# Fitting a nanobody to the MIP1 leucine-zipper domain

How does a binder grip a surface that is mostly greasy but edged with charge? It has to cover nonpolar side chains without cutting charged or hydrogen-bonding groups off from water and leaving them unpaired. Our target, a Brassicaceae protein containing a ternary complex factor MIP1 leucine-zipper domain, poses this problem across two helical stretches and an adjoining loop.

Target sequence: MDLDMIAANLETIEDRLQELEEEKRDSEHALGRLLQHPPALYPELVGQQMQELRNRIRRLEQRISGLLRAKEALIVSGASRVALAFNRDPPGN

Starting nanobody: QVQLQESGGGLVQAGGSLRLSCAASGTISSRSIFGWYRQAPGKEREFVATIIGSLIIAYADSVKGRFTISRDNAKNTVYLQMNSLKPEDTAVYYCAVKLSESSPEVYWGQGTQVTVSS

A model of the two together, with the target as the first chain:
């Protein structure tokens, strides 16, 4: 994978990470509201909703972790390659 | 055709800081590779830092932790923040750009002098 493709992929990963972090924060906020102000009626449905939010947060965390690992791998690969990008003699003196 | 204009050099005491700028004109994309090199009197030009995009960065070991390369794509400008300067950092600093990794052409600036006094 050349530097051009590495840089493009990193931009895509950064955009996706920002989206997933926002979705995670929204789900955490929704769960927090249910924990602080549990509805008095239908406790089984409220418990089911809280579990669904916890599962969603866990899945978002897994996706974020996977993207962070991919980002790190691309940065390491790109750093090694970009160090050699000017492997030609510059104009002298 | 690409032209590079460096600025921000000068005289500074050891331990001080300087920020170099390199403004590029001409056809430049976010995928162009920028670099900083330096040359002290009687020495060969040496690598300092390179960047492509905003996240893919390499530094020479002698400047890691003290220098930071960054890029403003909207302005086609690359910066070199130099902190904790030492007399050994005294050199002419050159900006360079390649339009792509495979491009054989390297465009160089004219250089800016950095002098670090003890």
């Amino acid at each position: 994978m050349d530097l051009d493709m590495i840089a493009a992929n990193l931009e895509t990963i950064e955009d996706r990470l920002q989206e997933l972090e926002e979705e995670k924060r929204d789900s955490e906020h929704a769960l927090g509201r249910l924990l602080q102000h549990p509805p008095a009626l239908y406790p089984e449905l409220v418990g089911q909703q809280m579990q669904e939010l916890r599962n969603r947060i866990r899945r978002l965390e897994q996706r974020i972790s996977g993207l962070l690992r991919a980002k790190e791998a691309l940065i390491v690969s790109g750093a090694s390659r970009v160090a050699l990008a000017f492997n030609r003699d510059p104009p002298g003196n | 055709q690409v032209q590079l204009q460096e600025s921000g050099g000068g005289l500074v005491q050891a331990g001080g800081s300087l920020r170099l700028s390199c403004a590029a004109s001409g056809t430049i994309s976010s995928r162009s590779i920028f670099g900083w090199y330096r040359q002290a009197p009687g020495k060969e030009r040496e690598f300092v830092a390179t960047i492509i995009g905003s996240l893919i960065i390499a530094y020479a070991d002698s400047v890691k932790g003290r220098f930071t390369i960054s890029r403003d794509n909207a302005k086609n400008t690359v910066y070199l923040q130099m902190n904790s300067l030492k007399p050994e950092d005294t050199a002419v600093y050159y900006c360079a750009v390649k339009l792509s990794e495979s491009s054989p052409e390297v465009y160089w600036g004219q250089g800016t002098q950095v002098t670090v006094s003890s």

Residues are numbered sequentially along each chain, not by an antibody scheme. All structures and binding effects here are inferred by computation, not observed.

At the start, the binder's Ile33, Tyr37, Thr50, Ala96, Lys98 and Val106 surround the target's Phe86, while Ile52 and Ile56 in CDR2 lie against the helices. The binder's Arg31 and Glu101 form salt bridges with the target's Asp4 and Arg81, respectively.

## Trial 1: R31S/F34L/I56T/A58P

Following R31S/F34L/I56T/A58P, the predicted complex is less stable, and the starting design stays. No reliable pose emerges, so we can only reason from the old contacts. The binder gives up Arg31's salt bridge and puts a polar threonine where Ile56 met the target's Ile6, Leu10 and Val82. Either could hurt, as could the other mutations.

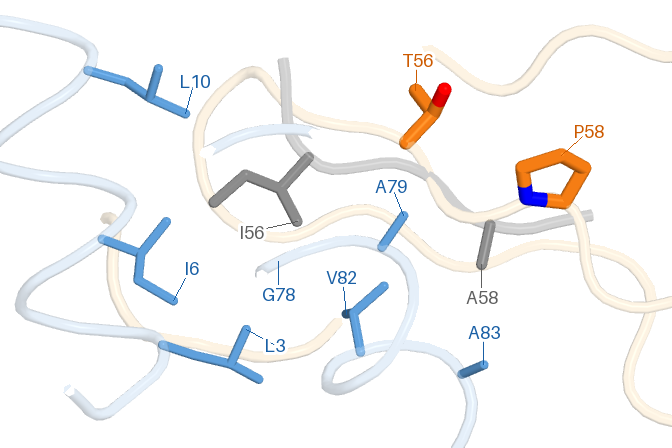
I56T and A58P laid onto the earlier pose near target Ile6, Leu10, Val82 and Ala83, with old side chains gray, new ones orange and target residues blue. The close-ups each come from a single predicted structure, whose polar contacts are dashed; the discussion ignores those that don't recur across predictions.

## Trial 2: I51W

If the binder acquires I51W, the complex is expected to be less stable, so we keep the starting design. Ile51 in CDR2 only grazes the target's Val82, and the variant has no dependable pose. The contacts do not explain this loss.

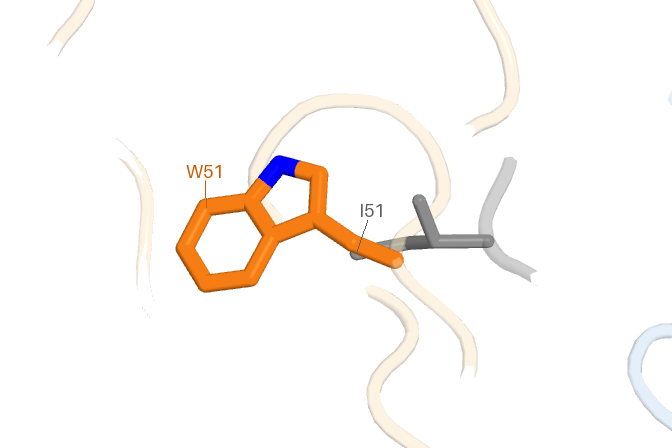
I51W, with no target residue close enough to be drawn.

## Trial 3: I51L/I56V/A96E/P104R

By computation, I51L/I56V/A96E/P104R looks like a downgrade and is dropped. The binder cannot be placed with confidence. Glutamate at 96 would bring a charge against the target's Phe86, and valine shortens the well-connected Ile56, but neither effect is isolated.

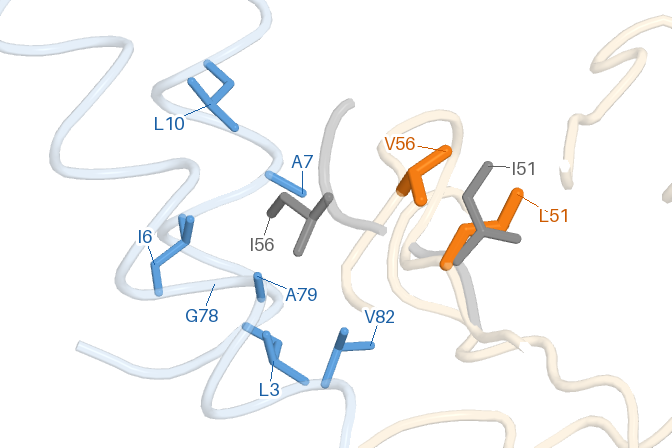
I56V and I51L laid onto the earlier pose near target Ile6, Leu10 and Val82.

## Trial 4: I52R

Against the best design so far, I52R is predicted to make a far better binder, and it is carried forward. Ile52 touched the target's Leu3 and Val82. Arginine keeps Leu3 and adds a salt bridge to Asp4, probably because it pairs a greasy stem with a charged tip, matching these adjacent residues. Elsewhere, the binder's Ile33 and Ile56 gain Leu3 and its Phe47 gains Ala83, while Ile56 loses Leu10.

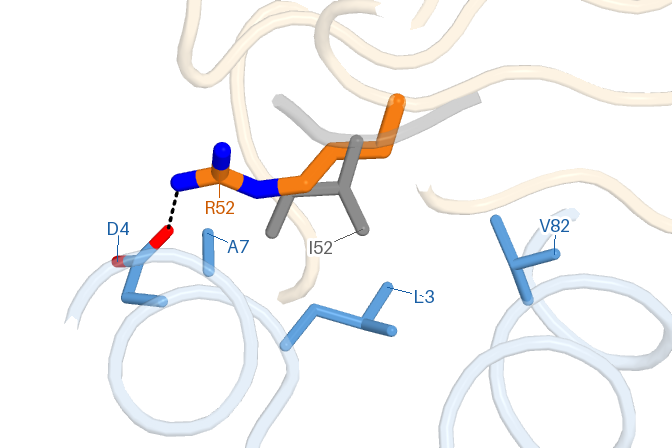
I52R with target Leu3, Asp4, Ala7 and Val82.

## Trial 5: R31K

Swapping in R31K leaves predicted binding about the same, and Arg31 stays. Lysine at this CDR1 position still rests against the target's Asp4 but lacks the salt bridge, suggesting that this particular bridge is dispensable.

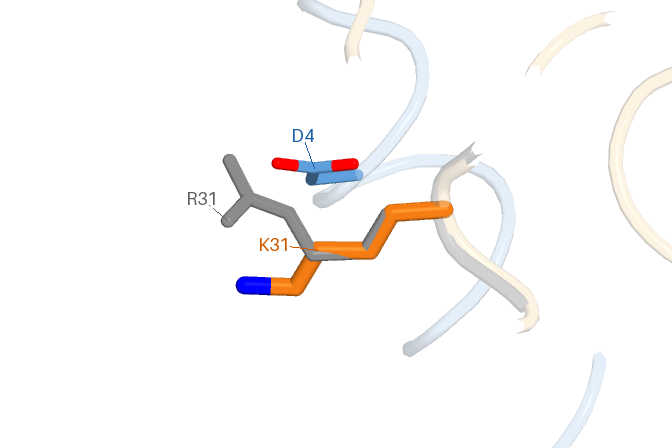
R31K beside target Asp4.

## Trial 6: F34K/I56G/K98L/S102W

With F34K/I56G/K98L/S102W, the modelled complex is far less stable, and the set is discarded. There is no trustworthy pose. Glycine removes the side chain at 56 that spanned both target helices, and leucine at 98 has no side-chain donor for the backbone of the target's Ala85. Both are suspects, but the blame cannot be divided.

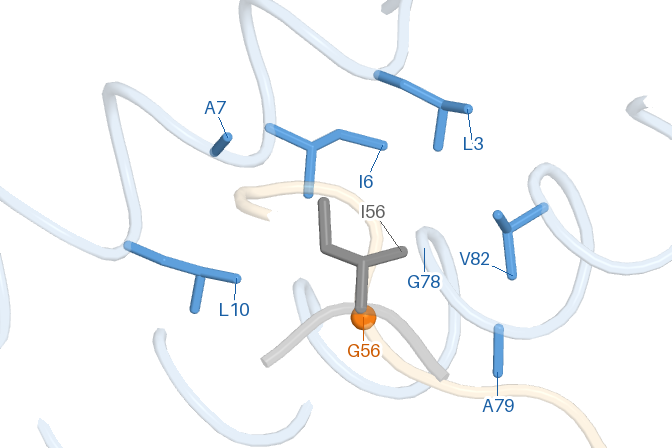
I56G laid onto the earlier pose near target Leu3, Ile6, Ala7 and Val82.

## Trial 7: A96F

Give the binder A96F and the complex is expected to be far less stable, so alanine stays. Ala96 in CDR3 sits against the target's Phe86, and the variant has no convincing pose. A second ring probably takes space that Phe86 needs.

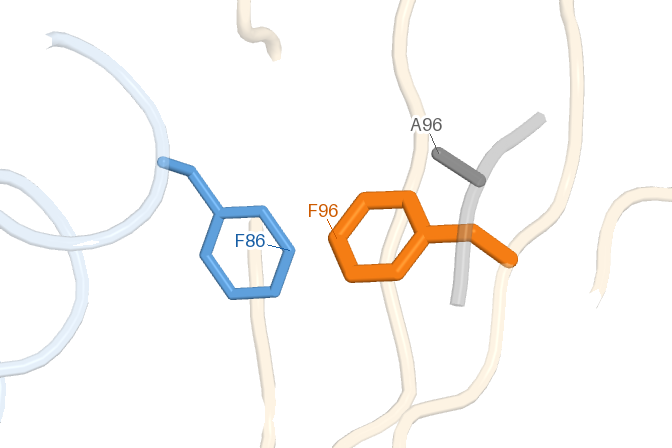
A96F beside target Phe86.

## Trial 8: I51W

This time I51W looks like an upgrade in the calculation, and it is kept. Like isoleucine, tryptophan only brushes the target's Val82. However, the binder's Leu55 now reaches Ile75, and Ile56 trades Leu3 for Leu10, suggesting an indirect adjustment of CDR2. The same mutation lost in trial 2, before Arg52 was present, so its value appears to depend on its neighbor.

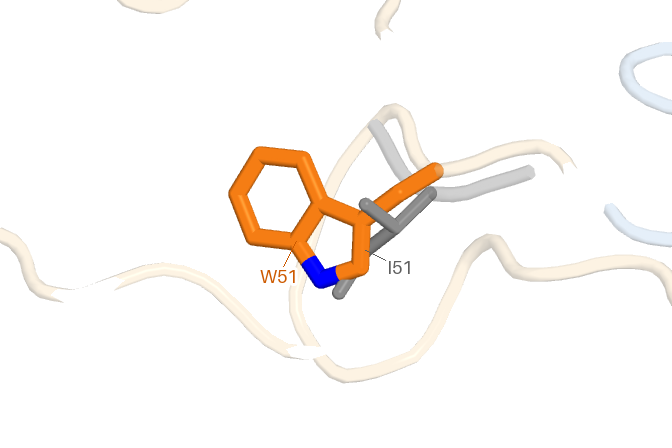
I51W, again with no target residue near enough to be drawn.

## Trial 9: L55M

Compared with the best design so far, L55M is predicted to bind about equally well and is not adopted. Methionine keeps leucine's contact with the target's Leu10 and exchanges Ile75 for Glu14. This CDR2 position seems to accept either nonpolar shape.

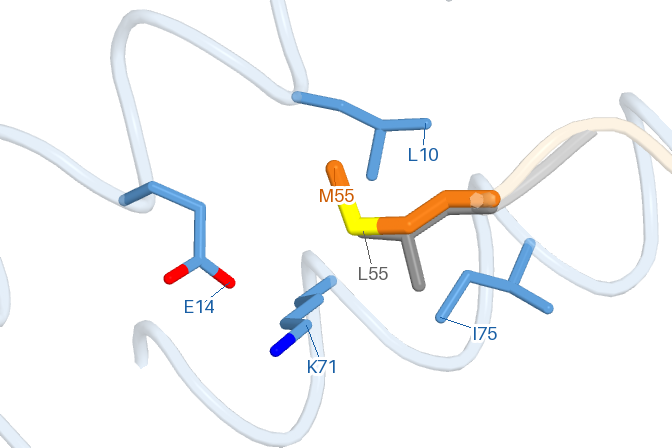
L55M with target Leu10, Glu14, Lys71 and Ile75.

## Trial 10: R31S

Introducing R31S weakens predicted binding, so Arg31 remains. Serine hydrogen-bonds to the target's Asp4 but loses arginine's packing and salt bridge. The binder's Leu55 also lets go of Ile75, though Arg52 gains Ala7 and Ile56 gains Leu3. Since lysine was tolerated, a long, positive side chain may matter more than the bridge itself.

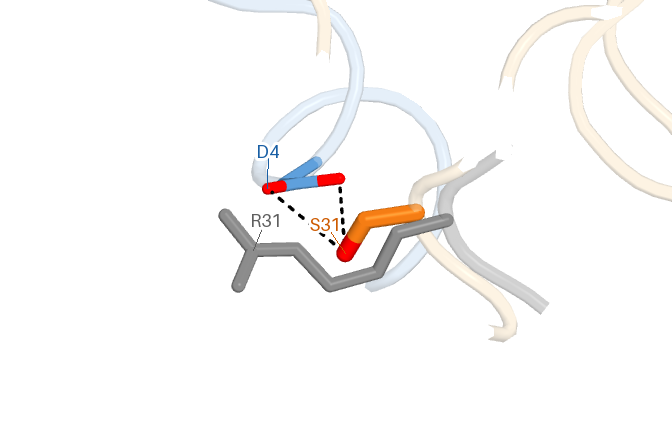
R31S beside target Asp4.

## Trial 11: R52K/I57V/A58V/K98Y

After R52K/I57V/A58V/K98Y, the computed complex is far less stable, and nothing is kept. No pose is reliable. Lysine may not reproduce Arg52's pairing with the target's Asp4, valine at 58 may crowd Ala79 and Ala83, and tyrosine at 98 may miss the Ala85 backbone. The trial cannot separate these possibilities.

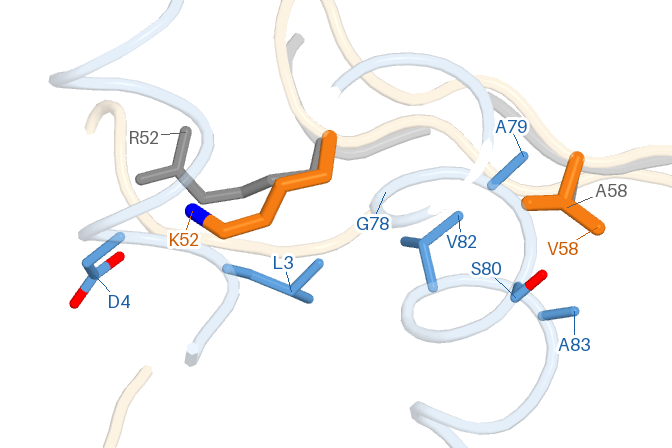
R52K and A58V laid onto the earlier pose near target Leu3, Asp4, Ala79 and Ala83.

## Trial 12: F34N

Should the binder take F34N, we expect a less stable complex, so Phe34 stays. Both side chains have only marginal contact with the target's Phe86. Yet the binder's Arg31 loses its packing against Asp4 and Leu55 loses Ile75, while Ile56 gains Leu3. Phe34 may therefore support the binding loops from within.

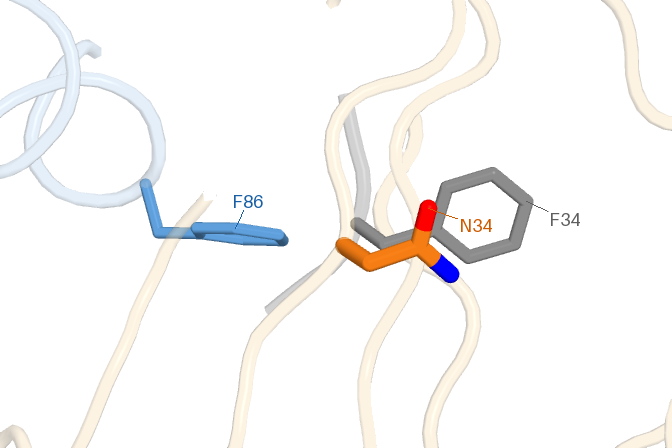
F34N near target Phe86.

## Trial 13: L55F/I56M/A96Y/E101Y

In the model, L55F/I56M/A96Y/E101Y is a large downgrade and is set aside. The variant finds no credible pose. Tyrosine at 96 echoes the crowding suspected in trial 7, and tyrosine at 101 cannot form a salt bridge with the target's Arg81. The CDR2 mutations may also contribute.

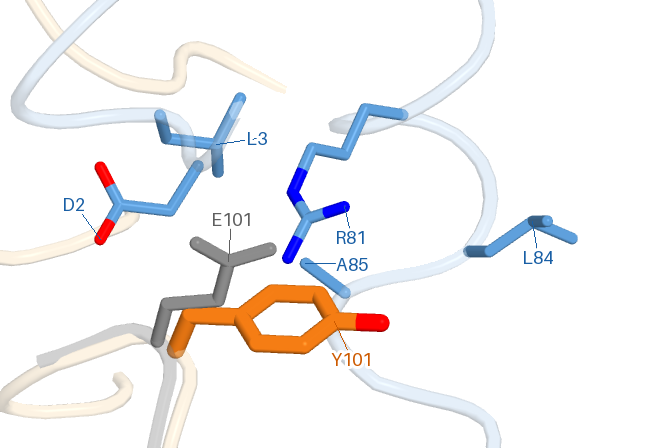
E101Y laid onto the earlier pose near target Asp2, Leu3, Arg81 and Ala85.

## Trial 14: G35L

Relative to the best design so far, G35L is predicted to make a far poorer binder, so glycine stays. Gly35 lay at the fringe of the target's Phe86, whereas leucine touches Ala79 in a different pose. The added bulk probably obstructs the hollow that holds Phe86.

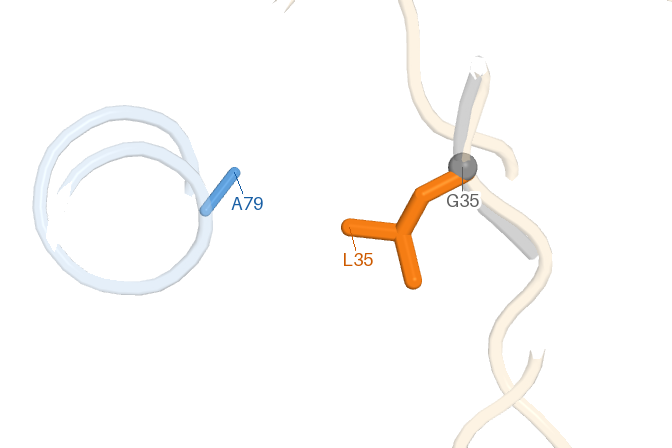
G35L near target Ala79, with the old binder laid onto the new pose.

## Trial 15: E101W

Substituting E101W gives weaker predicted binding, and Glu101 is retained. Tryptophan keeps contact with the target's Leu3 and Arg81, adds Ala85 and removes a like-charge encounter with Asp2. But the Arg81 salt bridge and a hydrogen bond to the Leu3 backbone disappear, and they seem to be worth more.

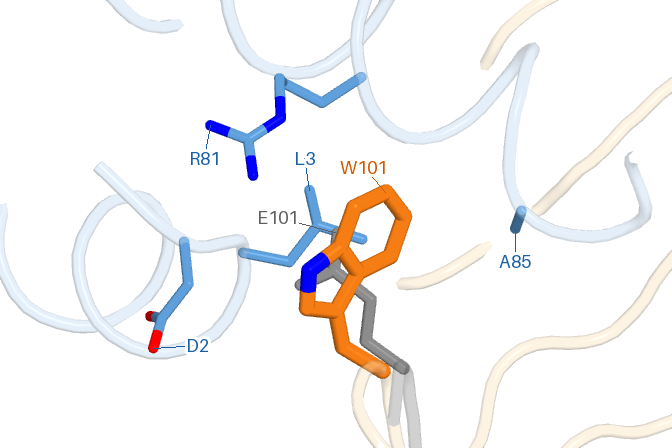
E101W with target Asp2, Leu3, Arg81 and Ala85.

## Trial 16: R31K/S54E/L55M/K98R

Following R31K/S54E/L55M/K98R, the predicted complex is more stable, and all these mutations are carried forward. Lys31 and Met55 make the contacts seen in trials 5 and 9, where each was neutral, and Glu54 has no steady target contact. Arg98 preserves lysine's contacts with the target's Ala85 backbone and Phe86, and also reaches Arg88 despite their like charges. That reach may help, but no variant isolates it.

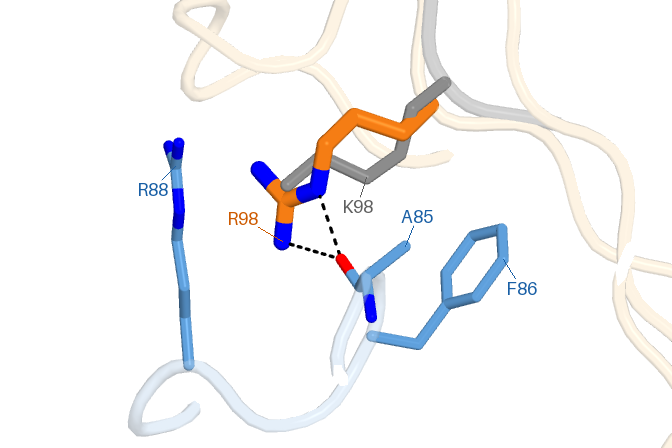
K98R with target Ala85, Phe86 and Arg88.

## Trial 17: S29T/K31R/W51I/M55L

With S29T/K31R/W51I/M55L, the complex is expected to be far less stable, so the best design so far stands. Position 29 stays clear of the target, and Arg31 regains its bridge to the target's Asp4. However, the binder's Leu55 loses methionine's contacts with Leu10 and Glu14, and Ile56 shifts from Leu10 to Leu3. This fits the idea that Trp51 positions CDR2, without proving it.

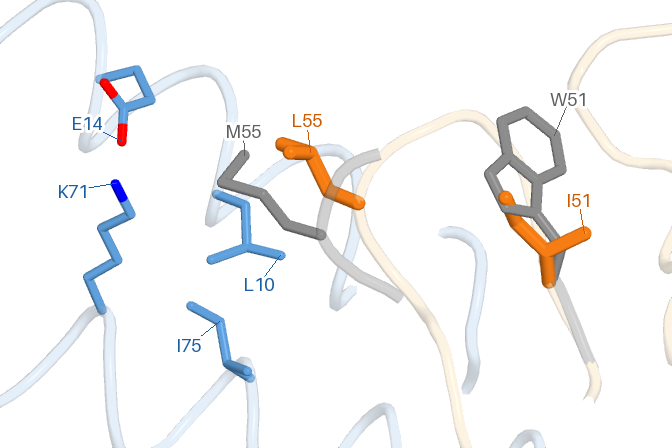
M55L and W51I with target Leu10, Glu14, Lys71 and Ile75.

## What this target wants from a binder

The best design overall comes from trial 16 and carries R31K/I51W/I52R/S54E/L55M/K98R. It is predicted to bind far better than the start, with a confidently modelled interface.

Final sequence: QVQLQESGGGLVQAGGSLRLSCAASGTISSKSIFGWYRQAPGKEREFVATWRGEMIIAYADSVKGRFTISRDNAKNTVYLQMNSLKPEDTAVYYCAVRLSESSPEVYWGQGTQVTVSS

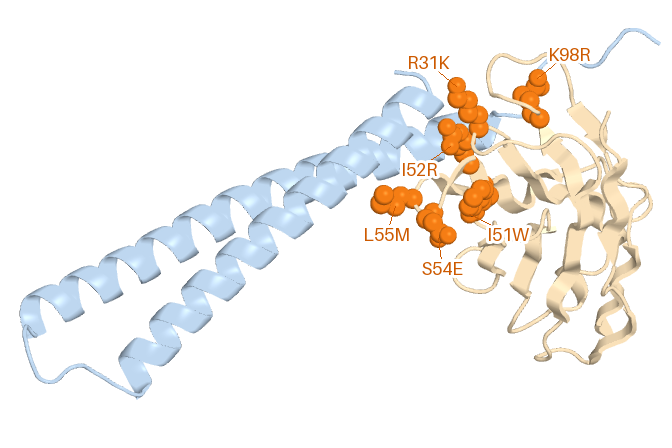
The final complex, with the target pale blue, the binder pale orange and side chains that differ from the start as orange spheres.

The predictions favor a roomy, largely nonpolar pocket for the target's Phe86, lined by the binder's Ile33, Tyr37, Thr50, Ala96, Arg98 and Val106, with Thr50 and Arg98 also hydrogen-bonding to the target backbone. Along the helices, the best designs keep Ile56 against Leu10 and Val82, leucine or methionine at 55, and a small Ala58. Behind these contacts, the models prefer Phe34 and, once Arg52 is present, Trp51.

At the charged edge, they favor arginine at 52 for the target's Leu3 and Asp4, arginine or lysine at 31 beside Asp4, and glutamate at 101 for Arg81. They disfavor bulk at 35 or 96, serine at 31, asparagine at 34, and an aromatic ring in place of Glu101.